Target: thymidylate kinase from Rhodobacterales, MAGHFITFEGIDGSGKSTQARLLADALRAEGRDVVLTREPGGSKGADEIRRLLLEGDPDRWSAETEILLFTAARRDHLERLIEPALAAGKIVICDRFADSTRMYQGLSRGNLRAKVDALHALMIGREPDLTVLIDMDPATGLTRAKGRNGHEERFEDFGVELQAQMRAGFLALAEEFAPRFRLIDGARDMESVARDVMACLREALA
Starting binder, a nanobody: QVQLVESGGGLVQVGGSLRLSCVVSGSDFSDNPVGWYRQAPGKRREMVADIEDDGETMYAGSVKGRFTISRDNAKKTSYLQMNNVKPEDTGVYYCRLDAYEPYWGQGTQVTVSS

This is the structural model for those sequences.
Amino acid sequence: MAGHFITFEGIDGSGKSTQARLLADALRAEGRDVVLTREPGGSKGADEIRRLLLEGDPDRWSAETEILLFTAARRDHLERLIEPALAAGKIVICDRFADSTRMYQGLSRGNLRAKVDALHALMIGREPDLTVLIDMDPATGLTRAKGRNGHEERFEDFGVELQAQMRAGFLALAEEFAPRFRLIDGARDMESVARDVMACLREALA
Amino acid sequence: QVQLVESGGGLVQVGGSLRLSCVVSGSDFSDNPVGWYRQAPGKRREMVADIEDDGETMYAGSVKGRFTISRDNAKKTSYLQMNNVKPEDTGVYYCRLDAYEPYWGQGTQVTVSS
């Protein structure tokens, strides 16, 4: 069997990470050989770069530097984990991939999409066979992401506008890359979303 | 070596509360999602809740609004606060750390009595 590269995308609080895990569990229960991973990270080198991106001052890096760091982490992740797993015929499920960089760094941070695309073509080259976009209302997504304990309403207001922009960006990517994208409504109970994700995967990989 | 140890299980009356803890030793706690699962007698192990490294949470429909998952990265510990428990919450509760492969604890028994 040829390997299959599946990615999950969506705004924070959409449940994409949980759904990726549930899909991996379901496929393993059916006897499939599955690698579950995420970005930034997924290899020793990528995890080191993840720390540079996520720890410390949020303004530590310029937008262009972030693009380079995300792409470097992705390059190592491809070399050490994703490509070997695909060559071995495994299903690779990756929580976030290049579409997250296209969206967060490319569309929402000074219109750097052309730089993201050029660097991706040069250094990465790989696209998913299937991208599952878990779509979520920004207000609901933000509440899930931040939790309810002790949070101030003003954090939610500030983040809702940003999340709406991010959601619109992902929906635009889904249209741009329609052949590989599958849009799933994440605003349902966890089990119903998981059933639709599996159905999408079975249809796409049949 | 990653090890997970659950504690806090026991007998609890219907409508009562119980707090489970999962202490993780070894590397990678702060970077990885933590989940709580349960297994009732004769049933498959099912996900109850999970929490991402950034605090994002998800819950099974059967526990939403009653259970709360949290994490303390400094203590490498996840908590499951179980409120308003029901008889169907009875089972063995396991925590799971999702690094590049899943790691499971030994489980802690929760028994809800009427």
Nothing here was measured in a laboratory: the structures are models, and each effect was called from a structure prediction model's score for the interface.

## Met58Phe

Each variant was compared with the template, meaning the best design so far, which here was the starting design. Residues are numbered straight along each chain. The change was at Met58 in the binder's CDR2, whose side chain lay against the target's Gly15, Thr18, Arg144 and Met190. Computationally, the binder carrying Met58Phe bound unfavorably compared with the template, which stayed as it was. The model gave no trustworthy placement for Phe58, so its contacts are unknown. A plausible reason is that a bulky aromatic ring fits this spot less well than methionine's slim, flexible chain.

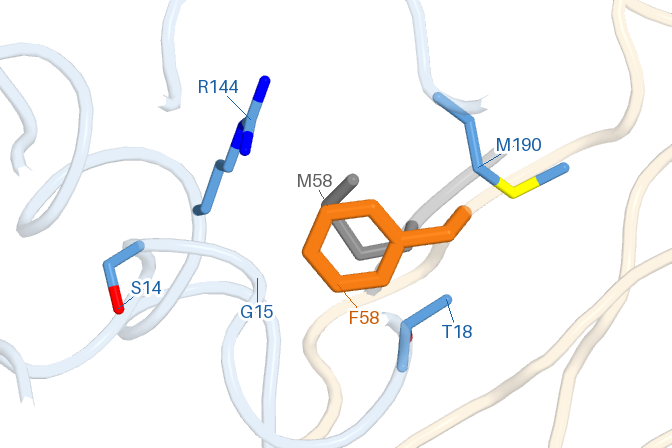
Close-up of Met58Phe, with the old side chain in gray, the new one in orange and the target's Ser14, Gly15, Thr18, Arg144 and Met190 in blue. Each close-up shows one of several predicted models, with close polar atoms joined by dashes; a bond that most other predictions lack is treated as absent in the text.

## Thr57Asn

Next to Met58 in CDR2, the binder's Thr57 met the target's Arg144 through a hydrogen bond between the two backbones. Thr57Asn is likely, relative to the template, neutral for binding the target, and it was not carried forward. In the model, Asn57 had only a marginal contact with Arg144. Since the original bond did not involve the side chain, exchanging one small polar side chain for another may have mattered little.

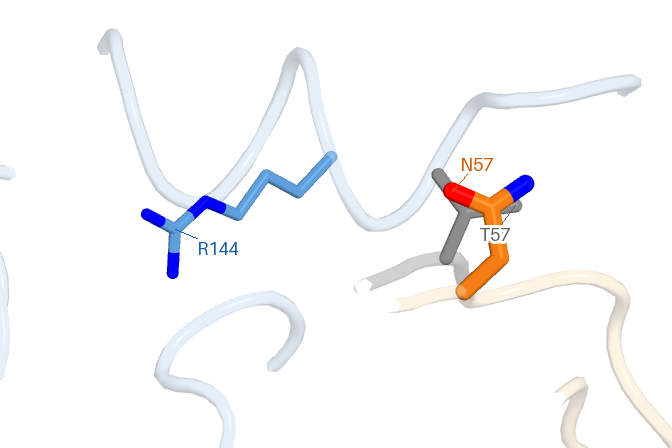
Close-up of Thr57Asn, with the target's Arg144.

## Asp98Leu

The binder's Asp98, in CDR3, lay against the target's Arg21 and formed a salt bridge with it. Under Asp98Leu, binding to the target was predicted to be far worse, and the template was kept. Leu98 could not be placed with confidence. Leucine has neither a charge nor a polar group to offer an arginine, which probably contributed to the loss.

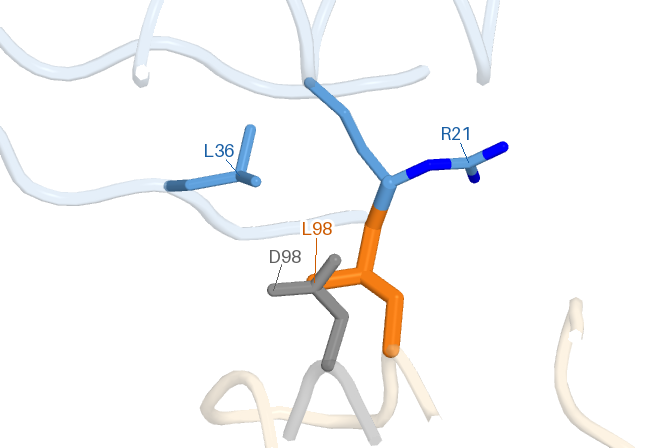
Close-up of Asp98Leu, with the target's Arg21 and Leu36.

## Pro33Asp

Pro33, in the binder's CDR1, also rested against the target's Arg21. Computationally, the binder carrying Pro33Asp bound unfavorably compared with the template, so proline stayed. No reliable position emerged for Asp33. An acid might have been expected to suit an arginine, and the contacts do not show why this one did not.

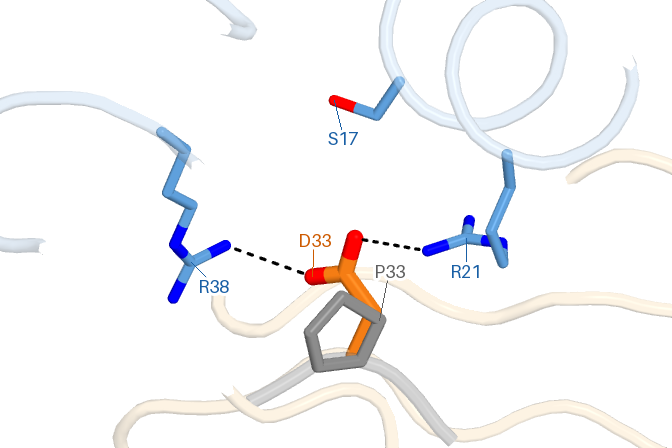
Close-up of Pro33Asp, with the target's Ser17, Arg21 and Arg38.

## Met58Lys

This variant returned to Met58, still in contact with the target's Gly15, Thr18, Arg144 and Met190. Met58Lys is likely, relative to the template, strongly detrimental to binding the target, and it was dropped. The model was unsure where Lys58 would sit. The change put a positive charge near Arg144, which is also positive, so repulsion is a likely factor.

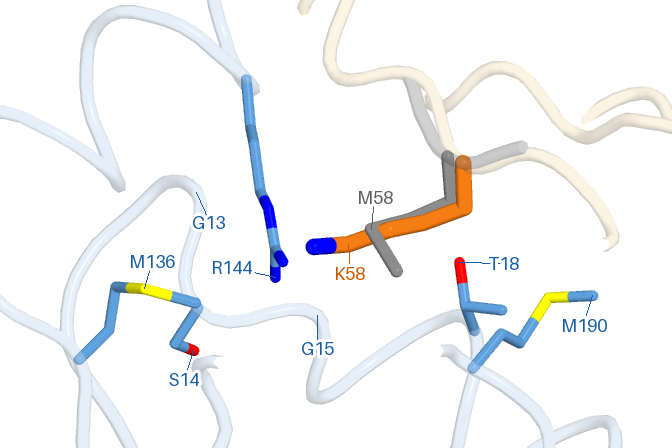
Close-up of Met58Lys, with the target's Gly13, Ser14, Gly15, Thr18, Met136, Arg144 and Met190.

## Arg96Leu

The binder's Arg96, in CDR3, formed a salt bridge with the target's Asp25, although it also sat close to the like-charged Arg28. Under Arg96Leu, binding to the target was predicted to be far worse, and the template did not change. Leu96 had no dependable placement. Leucine cannot pair with Asp25, and losing that charge attraction probably outweighed any relief from Arg28.

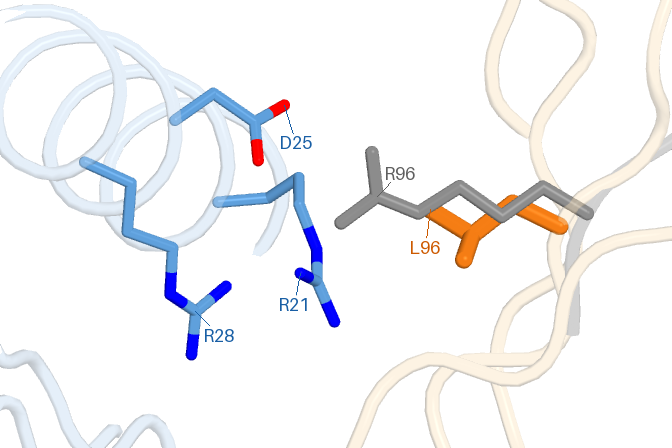
Close-up of Arg96Leu, with the target's Arg21, Asp25 and Arg28.

## Tyr100Arg

Tyr100, further along CDR3, lay against the target's Gly42 and hydrogen-bonded to Asp47. Computationally, the binder carrying Tyr100Arg bound favorably compared with the template, and it became the new template. The contacts do not explain this: Arg100 settled on no lasting partner, and the binder's Asp31 lost a salt bridge with the target's Arg51. One possibility is a general attraction between the new positive charge and the nearby Asp47.

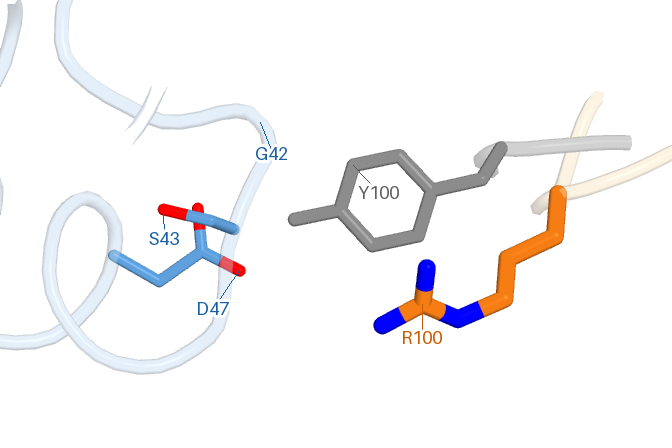
Close-up of Tyr100Arg, with the target's Gly42, Ser43 and Asp47.

## Glu56Met

With Arg100 in place, the binder's Glu56, in CDR2, lay against the target's Gly13 and Ala145. Glu56Met is likely, relative to the template, detrimental to binding the target, and glutamate was kept. Met56 still touched Gly13 and Ala145 and reached Arg144 as well, so contact was not what went missing. Methionine did lack glutamate's negative charge, a probable disadvantage beside Arg144.

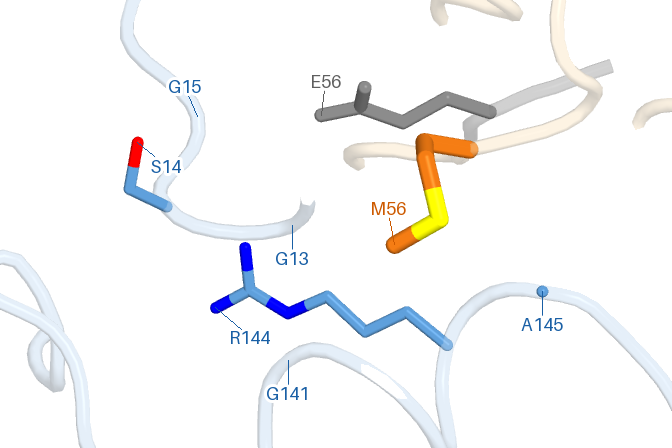
Close-up of Glu56Met, with the target's Gly13, Ser14, Gly15, Gly141, Arg144 and Ala145.

## Asp53Asn

Asp53, in the binder's CDR2, formed a salt bridge with the target's Arg38; in the starting design its partner had been Arg50. Under Asp53Asn, binding to the target was predicted to be worse, and the change was not kept. Asn53 made only slight contact with Arg50. Asparagine is close to aspartate in size but neutral, so the lost charge is the likely cause.

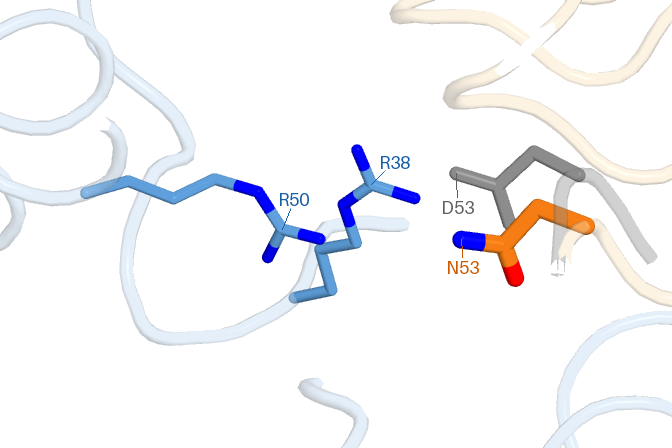
Close-up of Asp53Asn, with the target's Arg38 and Arg50.

## Glu56Trp

Here Glu56, touching the target's Gly13 and Ala145, was changed to a large aromatic residue. Computationally, the binder carrying Glu56Trp bound far less favorably than the template, which again stayed. Trp56 lay against Gly13 and Arg144. Elsewhere, the binder's Arg100 gained a contact with the target's Ser43, while Met58 lost its contact with Arg144. As with methionine, the negative charge was gone, and tryptophan's bulk may have added to the cost.

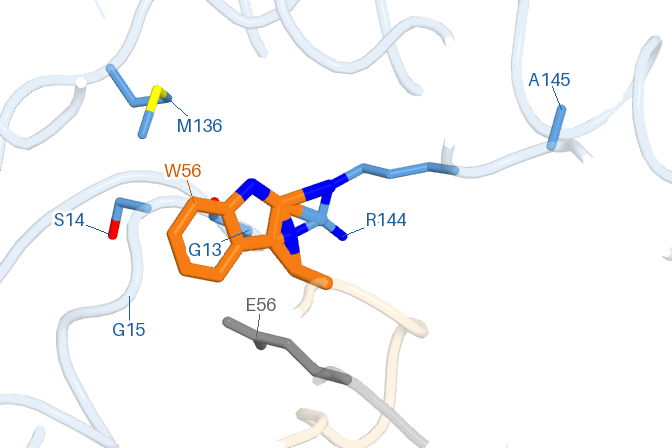
Close-up of Glu56Trp, with the target's Gly13, Ser14, Gly15, Met136, Arg144 and Ala145.

## Arg96Ser

Arg96 still held its salt bridge with the target's Asp25 when it was changed to a small polar residue. Arg96Ser is likely, relative to the template, detrimental to binding the target, and arginine was retained. Ser96 hydrogen-bonded to Arg21 through both its backbone and its side chain, but the whole binder shifted. Asp98 formed a salt bridge with Arg28, Arg100 made a backbone hydrogen bond to Arg28, and Met47 moved from Thr18 to Arg21. Glu56 lost its contact with Gly13, and Gly61 its backbone hydrogen bond to Glu191. The new bonds apparently did not make up for the missing charge pair with Asp25.

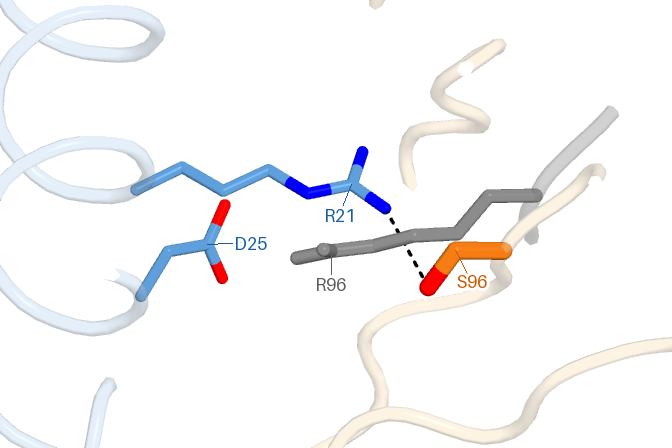
Close-up of Arg96Ser, with the target's Arg21 and Asp25.

## Asp50His

Asp50, at the start of the binder's CDR2, touched and hydrogen-bonded to the target's Thr18 and formed a salt bridge with Arg21. Under Asp50His, binding to the target was predicted to be far worse, and aspartate stayed in the template. His50 kept the hydrogen bond to Thr18 but not the salt bridge. The binder's Glu52 also lost its salt bridge with Arg21, instead hydrogen-bonding to Ser17 and sitting near the like-charged Asp95, while Arg96 came close to Arg21. The likely reason is that Arg21 lost its acidic partners.

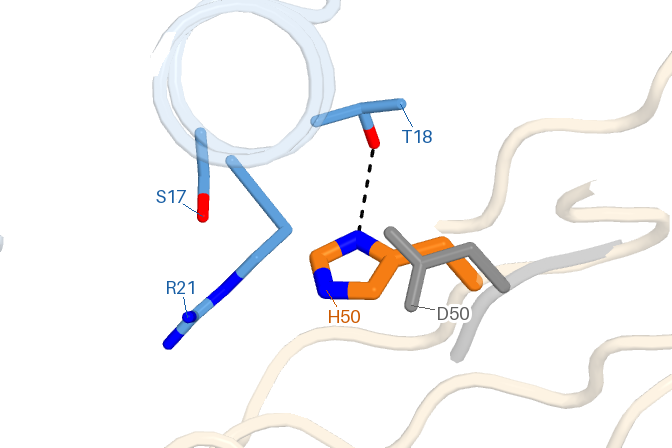
Close-up of Asp50His, with the target's Ser17, Thr18 and Arg21.

## Met58Tyr

In the current template, Met58 touched the target's Thr18, Arg144 and Met190. Computationally, the binder carrying Met58Tyr bound far less favorably than the template, so methionine remained. Tyr58 was not positioned with any certainty. Its ring is bulky, like phenylalanine's, which again points to a poor fit, though without a clear pose this is only an inference.

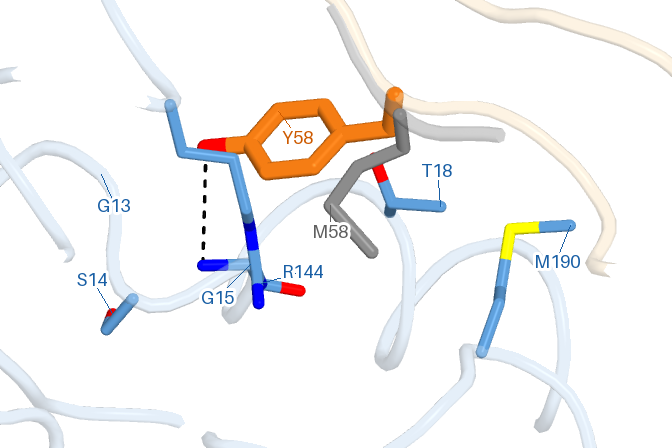
Close-up of Met58Tyr, with the target's Gly13, Ser14, Gly15, Thr18, Arg144 and Met190.

## Tyr59Pro

Tyr59, at the end of this CDR2 stretch, only grazed the target's Met190. Tyr59Pro is likely, relative to the template, detrimental to binding the target, and it was set aside. Pro59 grazed Met190 in the same way, and the binder's Lys64 no longer sat close to the like-charged Arg144. Neither observation accounts for the loss.

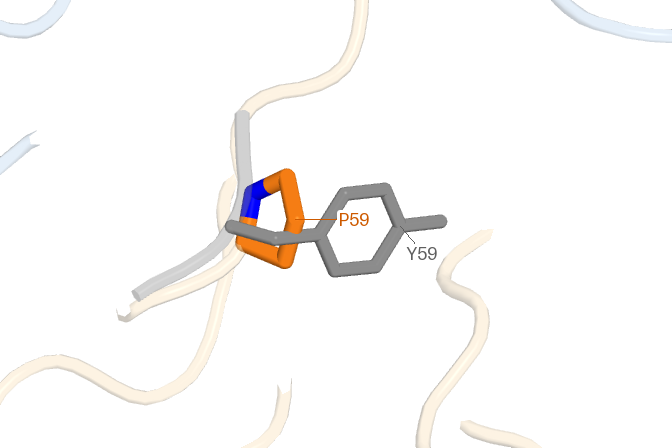
Close-up of Tyr59Pro, with no target residue near enough to be drawn.

## Pro102Glu

Pro102, late in the binder's CDR3, had no lasting contact with the target. Under Pro102Glu, binding to the target was predicted to be better, and the change joined Tyr100Arg in the template. Glu102 formed a salt bridge with the target's Arg28, and Arg100 now lay against Gly42 and Ser43. In exchange, Asp53 lost its salt bridge with Arg38, and Asp98 its packing against Arg21. The likely gain was an acid placed beside a previously unpaired arginine.

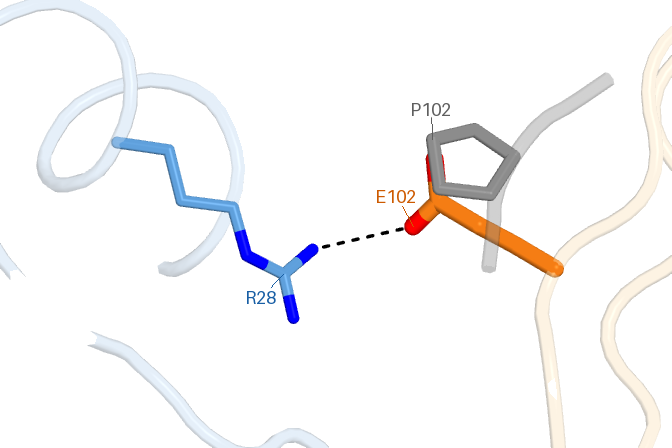
Close-up of Pro102Glu, with the target's Arg28.

## Asp98Tyr

Asp98 still formed its salt bridge with the target's Arg21 when it was changed to tyrosine. Computationally, the binder carrying Asp98Tyr bound favorably compared with the template, and it was carried forward with Tyr100Arg and Pro102Glu. Tyr98 lay against Arg21 and Leu36. Met47 moved from Met190 to Arg21, and Glu56 lost a hydrogen bond to the backbone of Gly15 and its contact with Ala145. Tyrosine's broad, partly polar ring probably suited both the arginine and the leucine, making up for the lost charge pair.

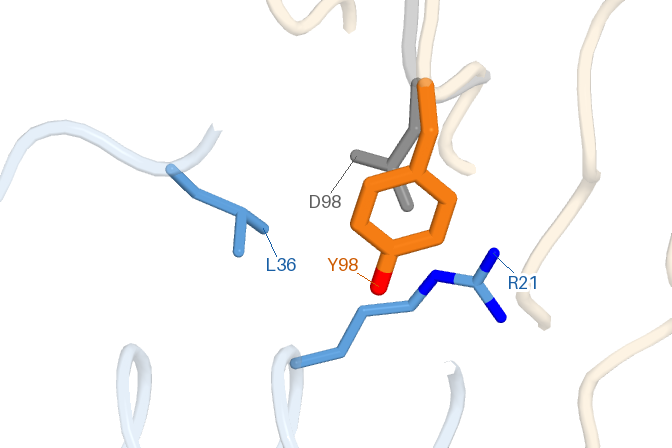
Close-up of Asp98Tyr, with the target's Arg21 and Leu36.

## Gly55Thr

Gly55, at the CDR2 turn, had only a faint contact with the target's Arg148. Gly55Thr is likely, relative to the template, neutral for binding the target, and glycine was kept. Thr55 hydrogen-bonded to the backbone of Lys146, and the binder's Asp31 gained salt bridges with Arg38 and Arg50. Pro33 and Met47, however, both lost their contacts with Arg21. These gains and losses may have roughly cancelled.

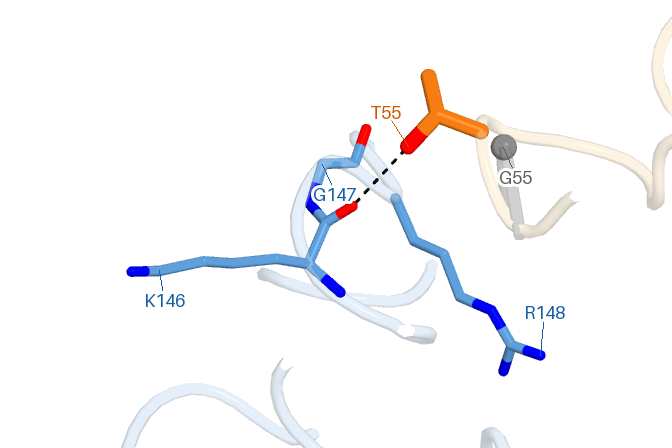
Close-up of Gly55Thr, with the target's Lys146, Gly147 and Arg148.

## The final design

The best design overall was the last template, the starting design with Tyr100Arg, Pro102Glu and Asp98Tyr. It was predicted to bind far better than the start: QVQLVESGGGLVQVGGSLRLSCVVSGSDFSDNPVGWYRQAPGKRREMVADIEDDGETMYAGSVKGRFTISRDNAKKTSYLQMNNVKPEDTGVYYCRLYAREEYWGQGTQVTVSS
In its confident modelled interface, Arg100 formed the salt bridge with the target's Asp47 that had not been visible when it was introduced. Glu102 held Arg28, and Tyr98 covered Arg21 and Leu36.

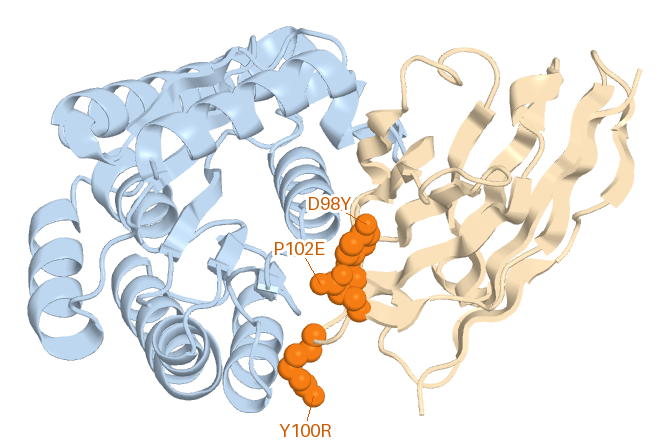
The whole final complex, with the target in pale blue, the binder in pale orange and the side chains that differ from the start as orange spheres.

## What this target wants from a binder

The predictions favor a binder that answers this target's many arginines with well-placed acids. Asp50 and Glu52 face Arg21, Asp53 faces Arg50 or Arg38, and Glu102 faces Arg28. Asp50 and Asp53 each did worse when changed to the one alternative tried, and Glu102 improved on proline; Glu52 was never changed. Glu56 is also best left acidic, since both methionine and tryptophan were predicted to be worse there.

Positive charge belongs where the target is acidic. Arg96 pairs with Asp25, and neither leucine nor serine replaced it. Arg100 suits Asp47, although the reason for its gain was unclear at first.

Position 58 wants methionine: phenylalanine, tyrosine and lysine were all predicted to lose, which argues against both rings and added positive charge. Position 98 favors tyrosine over aspartate and aspartate over leucine, so a salt bridge there can be given up for a ring, but not for a plain greasy chain. Pro33 and Tyr59 are safer unchanged, though the contacts do not say why. Positions 55 and 57 tolerated the single change tried at each and offer little to gain on this evidence.